# Recognizing a basic surface on ribosomal protein uL30

The chemical problem at this site is to bind a small nonpolar patch surrounded by charged side chains, most of them positive. Burying such charges costs hydration, which a binder must repay with well-placed polar partners. The target is large ribosomal subunit protein uL30 from an unclassified Methanothrix, and the binder is a 90-residue miniprotein.

Target sequence: MFAVVRLRGEVNLRPEVKDTLAMLRIHRVNHCAVVGENHHYRGMIQKVKDYVAWGKIDDDTLAMLLEKRGRLSGNRRLTEQFLKENTPYRSFREFASAVNSGSASLTDYGIKPIFRLHPARGGLKTTKKTAGQGGDVGFREDLADLIKRMR

Starting binder: MTFEEKHKMIYDESVSVEEKLLLLVQLFVELDEKNGKVEELVEKMEDLFDDAFNVMDKYRGKPELVEEMQKELNKIRPKYEELVEIAKKQ

Predicted structure:
């Protein structure tokens, strides 16, 4: 799975960029989408690359997001009790592993694939440059570290 | 395309159910941009945003289920209209 975190909140986005951010379900800054690793999502991420930090998400980071920020339809908090009662999975870690491998889908269980994150503790370097340029946007192998600072 | 043009299209019989759902997503983003400081509207907009995506996810690639998709769209539109009316009173 990819995680895609919106970092820039510019008001006057080009329509194509705005529509793509909406279709990724990250129409607000600090929202994080978890999406599949297919060419469709790769193409969408490329269109918005200047506004997001993104990368592969590991099972531990996804489990943390589900536990701390997971929401059901109607914005009710996701709990381990809900998992045990409504899914074949017993823990956030077991469920996260299944989702990340493609064996399970969040939306099939009524779980939002969007996580509202806190602003990054310690701040950001700059949202006007990529990680390779000394900034914060674009592809990141250290995405888990950024997400943990935004939990 | 303007907000008003998109708004008219979600009731236009010549526009597909799938396109109407995409237009609703765009309309929700526009409402959120104009009203994102009003807590009541924010919660309602996010619920409708989620509803639209849940319908698209459930029925994507299933043209035999277009009638079910239309029924779900018919549930979303009145909620969208309520949201528009609340936004007008701001």
């Amino acid at each position: 799975m990819f995680a895609v975190v919106r970092l820039r909140g510019e008001v006057n986005l080009r329509p194509e960029v705005k529509d793509t951010l909406a279709m990724l379900r990250i129409h607000r800054v600090n929202h994080c989408a978890v999406v599949g690793e297919n060419h469709h999502y790769r193409g969408m991420i490329q269109k918005v690359k200047d506004y997001v930090a993104w990368g592969k998400i590991d099972d531990d980071t996804l489990a943390m997001l589900l536990e701390k920020r997971g929401r059901l339809s109607g914005n009710r908090r996701l709990t381990e009790q809900f998992l045990k009662e409504n899914t074949p999975y017993r823990s956030f870690r077991e469920f996260a592993s299944a989702v990340n491998s493609g064996s399970a889908s969040l939306t099939d269980y009524g779980i939002k694939p969007i996580f509202r994150l806190h602003p990054a503790r310690g701040g950001l370097k700059t949202t006007k440059k990529t990680a390779g340029q000394g900034g914060d946007v674009g592809f990141r192998e250290d995405l888990a570290d950024l997400i943990k600072r935004m939990r | 395309m303007t907000f008003e043009e998109k708004h008219k299209m979600i009731y236009d019989e010549s526009v597909s159910v799938e396109e109407k759902l995409l237009l609703l997503v765009q309309l929700f983003v526009e409402l959120d941009e104009k009203n994102g400081k009003v807590e009541e509207l924010v919660e309602k907009m996010e619920d409708l945003f989620d509803d639209a995506f849940n319908v698209m996810d459930k029925y994507r690639g299933k043209p035999e289920l277009v009638e079910e998709m239309q029924k779900e769209l018919n549930k979303i539109r009145p909620k969208y209209e309520e949201l528009v009316e609340i936004a007008k009173k701001q």

The target's A22 and M23 form the patch, with K18, D19, R25, H27 and R28 nearby and K112 and R116 farther along the site. The binder meets this surface mainly through helices 2 and 3. All structures and binding outcomes here come from computational prediction, and none is measured. Each trial is compared with the baseline, the best design up to that point.

## Helix 3 opposite R25

Trial 1, D50H, gives a predicted loss. The binder's D50 forms salt bridges with the target's R25 and K112, whereas the histidine variant has no reliable pose. Removing a negative charge between two cations plausibly costs more than histidine can return in this setting. The baseline stays.

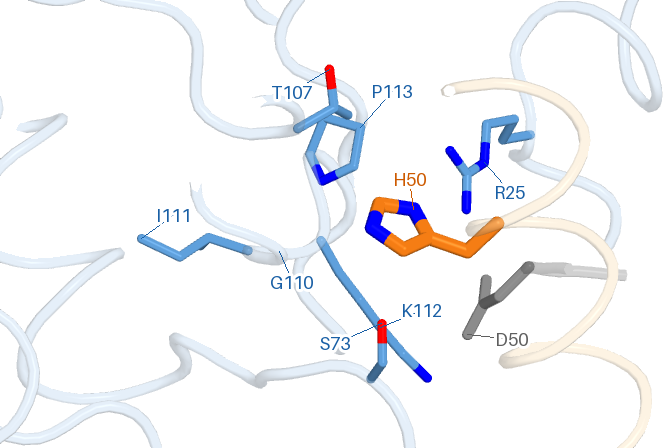
D50H is overlaid on the earlier pose near target R25 and K112, with the old side chain gray, the new one orange and target residues blue. Each close-up shows one of several predicted models, with close polar atoms joined by dashes; a bond that most other predictions lack is treated as absent in the text.

Trial 2, F53V, is predicted to improve binding and becomes the baseline. Valine packs against the target's M23 and R25, as phenylalanine does. Elsewhere, binder V25 reaches M23, Q26 hydrogen-bonds to D19, and D47 to the backbone of G74, while binder V29, V42 and D50 give up some packing. The smaller side chain may let both helices settle differently against the target.

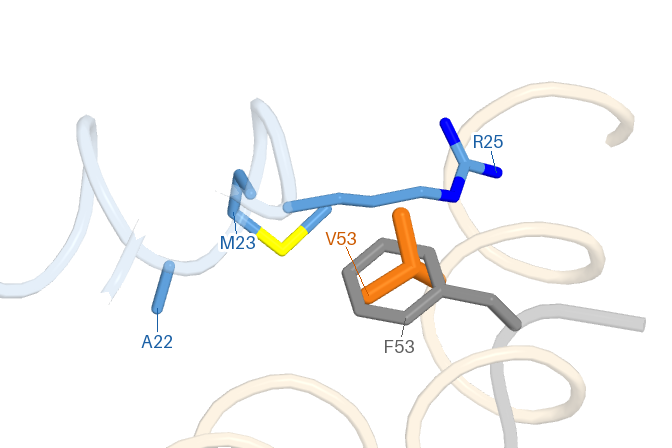
F53V is shown with target A22, M23 and R25.

## The polar contacts of helices 2 and 3

Trial 3, L22K/E46K, is far inferior by the score. In the baseline, binder L22 rests on the target's M23, and E46 pairs with K112 and R116. The variant has no dependable pose. One lysine brings charge to a nonpolar contact and the other faces two cations, so either could be responsible.

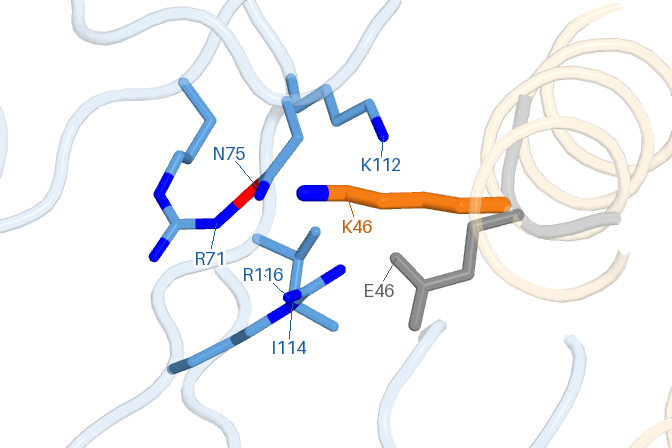
E46K is overlaid on the earlier pose beside target N75, K112 and R116.

In trial 4, L22R/D32Q/F49Y brings a large predicted loss. The mutations alter the binder's contact with M23, remove the charge that D32 offers R28, and add a hydroxyl to the ring lying against A22, R25 and H27. The complex cannot be modelled with confidence, and the three effects cannot be separated.

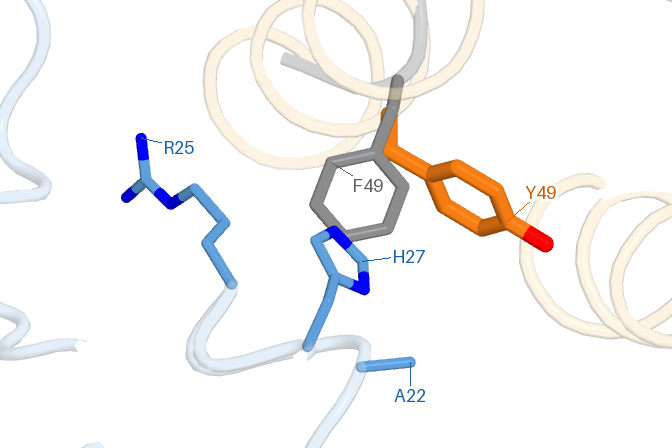
F49Y is shown with target A22, R25 and H27.

Trial 5, E43Q/N54E, is computed to be strongly unfavorable. Binder E43 hydrogen-bonds to and packs against the target's N75, while N54 hydrogen-bonds to R25. The variant's placement is uncertain. Glutamine can still form hydrogen bonds and glutamate might be expected to suit arginine, so the baseline contacts do not readily explain the loss.

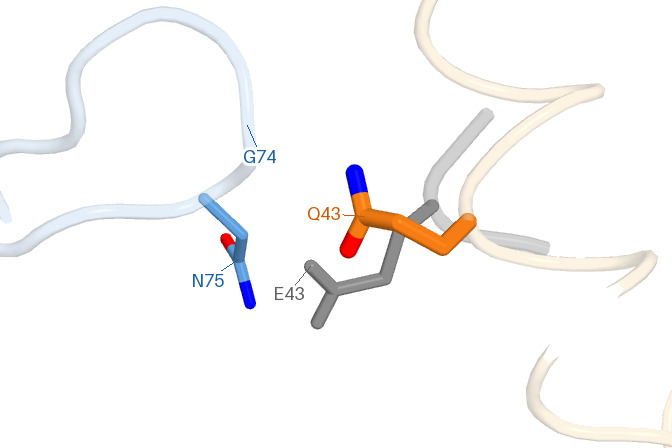
E43Q is shown with target G74 and N75.

Trial 6 makes the single mutation D32E, which underperforms in silico. Glutamate keeps aspartate's hydrogen bond to the target's H27 and its salt bridge to R28, but its packing moves from H27 to R28. Binder E43 also gains a salt bridge to R116. The contacts offer no clear cause, although the longer side chain may fit less well beside H27. The F53V design remains the baseline.

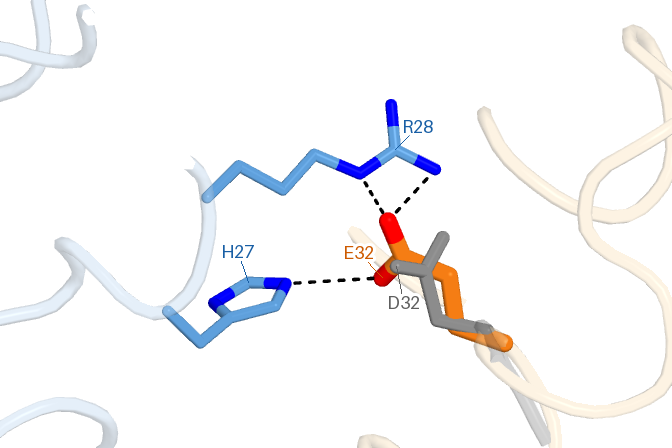
D32E is shown with target H27 and R28.

Trial 7, E43N/E46D/D57E, produces a large predicted gain, and all three mutations are carried forward. N43 retains the hydrogen bond and packing with the target's N75. D46 keeps the salt bridge to R116 and gives up the one to K112, adding a hydrogen bond to N75. E57 trades contacts with R25 and Y41 for a hydrogen bond to H40.

In addition, binder D47 now hydrogen-bonds to S73, and D50 again packs against K112. Shorter side chains at 43 and 46 may let helix 3 engage the target's S73–N75 segment more closely, though no single mutation can be credited.

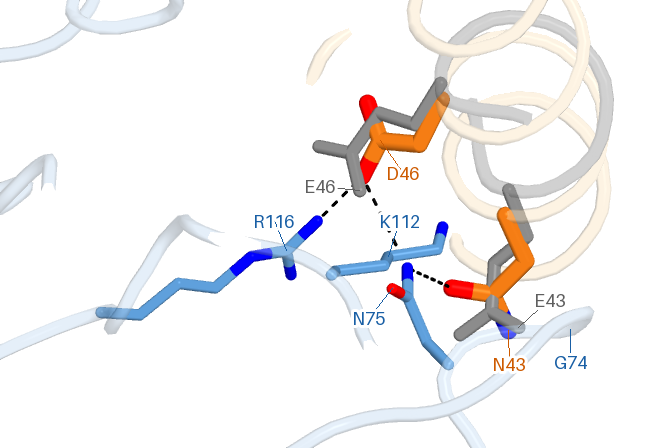
E46D and E43N are shown with target G74, N75, K112 and R116.

## The aromatic contact and its acidic neighbors

Trial 8, F49Y/E57V, is predicted to impair binding severely. Tyrosine still lies against the target's R25 and H27 and makes hydrogen bonds to H27 and the backbone of A22, but phenylalanine's packing on A22 is gone. V57 loses the hydrogen bond to H40 and only grazes Y41, and binder Q26 no longer packs against D19. The new hydrogen bonds may not repay burial of the hydroxyl, or the loss may come from position 57.

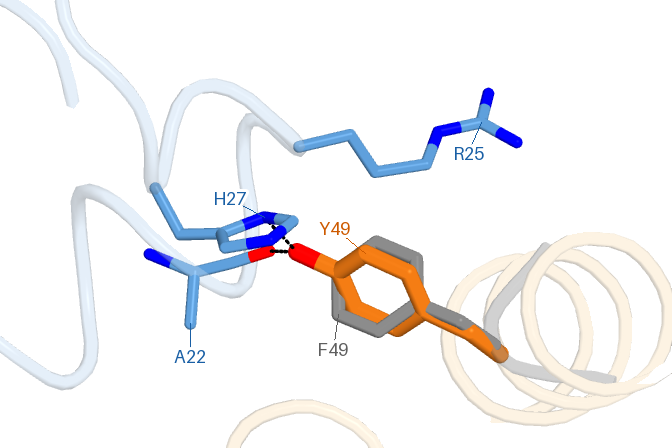
F49Y is shown with target A22, R25 and H27.

In trial 9, D32Y/D47E underperforms by a wide margin in silico. Tyrosine cannot replace the salt bridge from binder D32 to the target's R28. D47 hydrogen-bonds to S73 and the G74 backbone while pairing with K112, an arrangement that an extra methylene could disturb. Both explanations are tentative, since no convincing pose emerges.

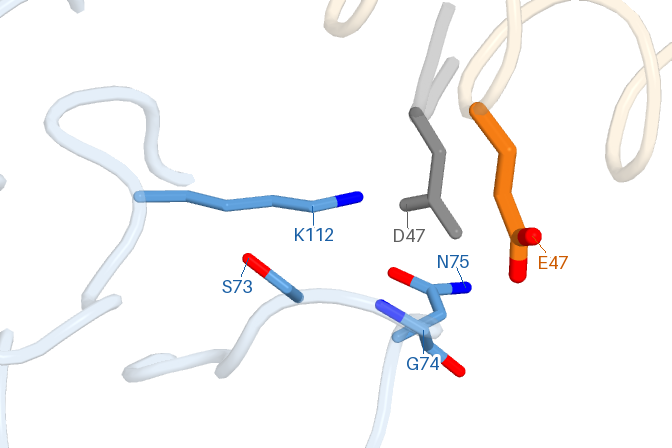
D47E is shown with target S73, G74, N75 and K112.

Trial 10, Q26L/D47T/N54S, also gives a large predicted loss. Leucine cannot reproduce Q26's hydrogen bond to the target's D19, threonine lacks D47's charge for K112, and serine may be too short to reach R25 as N54 does. The variant cannot be placed reliably, and the damage may be shared.

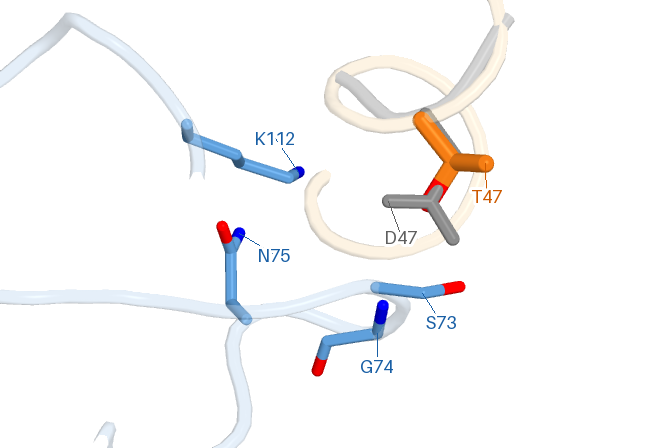
D47T is overlaid on the earlier pose beside target S73, G74, N75 and K112.

Trial 11, D32A/D46E/F49Y, is markedly inferior by the score, and its binding mode is unresolved. Alanine removes the partner of the target's R28, glutamate lengthens the side chain serving N75 and R116, and tyrosine again alters the ring beside A22. Glutamate at 46 is compatible with a well-defined pose in earlier baselines, so its return need not be the cause.

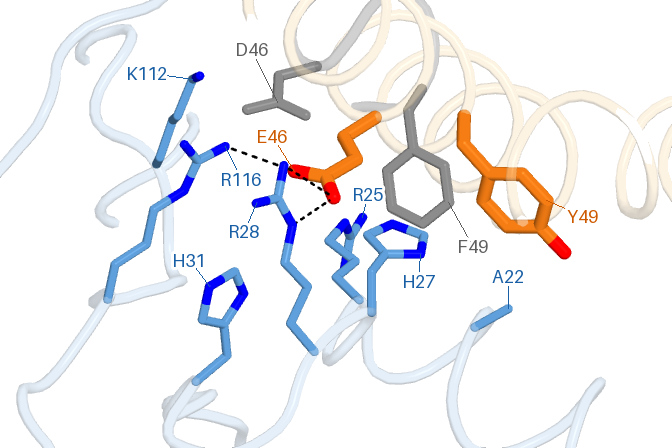
D46E and F49Y are shown with target residues including A22, R25, H27, K112 and R116.

## Contacts around K18, M23 and K112

Trial 12, E33Q/M56Y, is computed to be unfavorable. The salt bridge from binder E33 to the target's K18 dwindles to a marginal contact with Q33. Tyrosine packs against M23 as methionine does, but binder V53 loses its own contact there. V25 gains packing on A22, and E57 on H40. The missing charge, crowding at M23, or both may account for the loss.

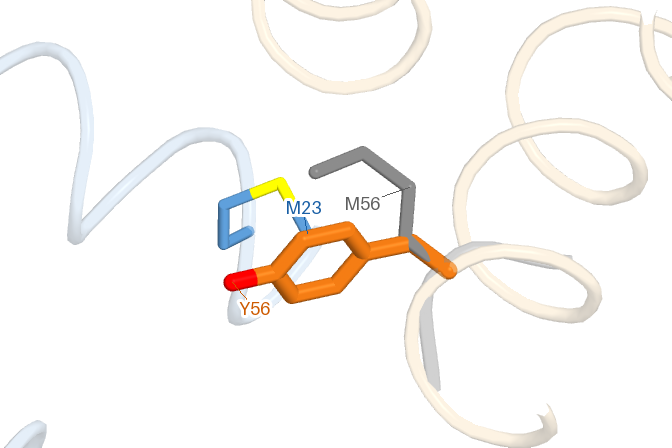
M56Y is shown with target M23.

For trial 13, E33D/D46T, the result is a large predicted loss. Aspartate keeps the charge at 33 but may fall short of the target's K18, while threonine cannot replace D46's salt bridge to R116. With no trustworthy pose, neither explanation can be checked. The design from trial 7 is still the baseline.

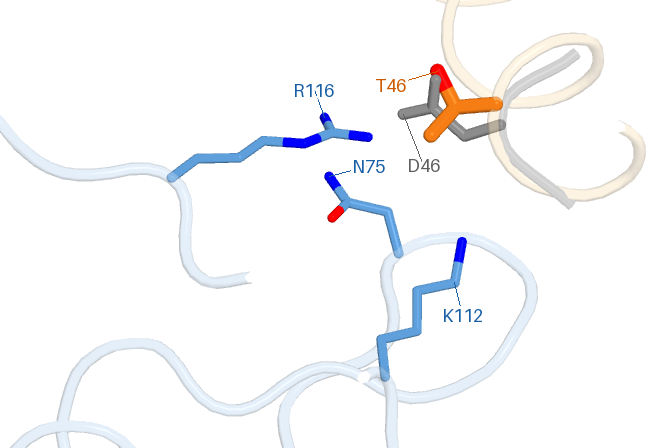
D46T is shown with target N75, K112 and R116.

Trial 14, Q26R/D50H, outperforms the baseline in silico and replaces it. R26 forms a salt bridge with the target's D19, where glutamine offers a hydrogen bond and packing. H50 gives up aspartate's salt bridges to R25 and K112, but hydrogen-bonds to R25 and packs against R25, K112 and I114. Binder D46 gains a salt bridge to K112, while E57 and R60 lose their hydrogen bonds to H40.

D50H alone gives a predicted loss in trial 1, on a different background. Here D46 may take over the pairing with K112 and make histidine tolerable, or R26 may outweigh a continuing cost.

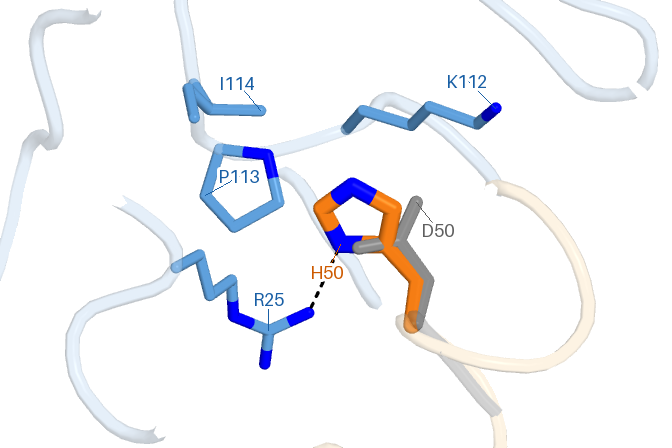
D50H is shown with target R25, K112, P113 and I114.

Trial 15, D46Q, is predicted to impair binding greatly and is not kept. Binder D46 hydrogen-bonds to the target's N75 and pairs with both K112 and R116, whereas the glutamine variant has no credible pose. As the only mutation, it shows that this position matters to the prediction. The lost charge is the likeliest reason, though added length may contribute.

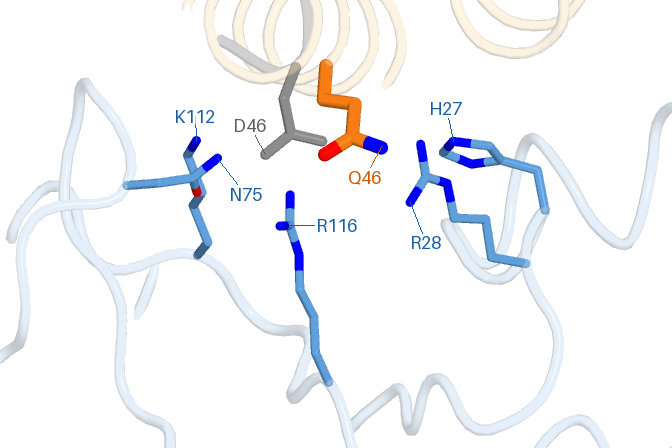
D46Q is overlaid on the earlier pose beside target N75, K112 and R116.

## The interface as a whole

The best design is that of trial 14, carrying Q26R/E43N/E46D/D50H/F53V/D57E. It is far superior to the start by the score, and its interface is predicted with confidence.

Final binder: MTFEEKHKMIYDESVSVEEKLLLLVRLFVELDEKNGKVEELVNKMDDLFHDAVNVMEKYRGKPELVEEMQKELNKIRPKYEELVEIAKKQ

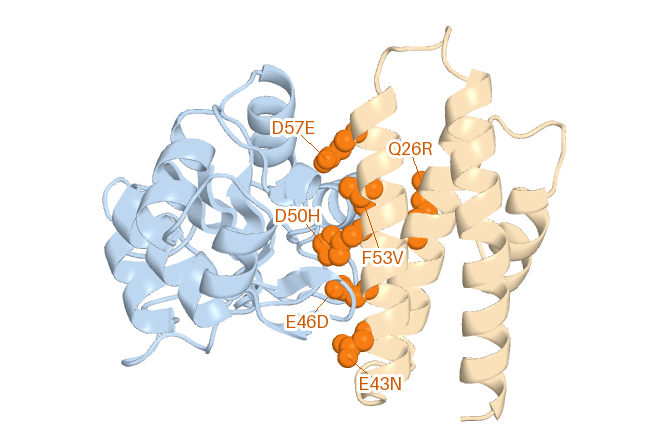
The final complex shows the target in pale blue and the binder in pale orange, with side chains that differ from the start as orange spheres.

The predictions favor a compact nonpolar center, with binder V25, V53 and M56 on the target's M23, and F49 against A22, R25 and H27. Around it, they favor carboxylates facing cations: D32 for R28, E33 for K18, D46 for K112 and R116, D47 for K112, and E57 for R25. The binder's R26 answers the target's acidic D19. N43, D46 and D47 supply hydrogen bonds along S73–N75, while N54 and, in this background, H50 supply them to R25.

Single mutations give the firmest guidance, favoring valine over phenylalanine at 53, aspartate over glutamate at 32, and aspartate over glutamine at 46. Combined mutations also argue, less decisively, against a positive charge at 22 or 46, tyrosine at 49, and replacing E33 or D47. The predictions thus favor matching reach as well as charge, and discourage removing an acid when no neighbor can take over its partner.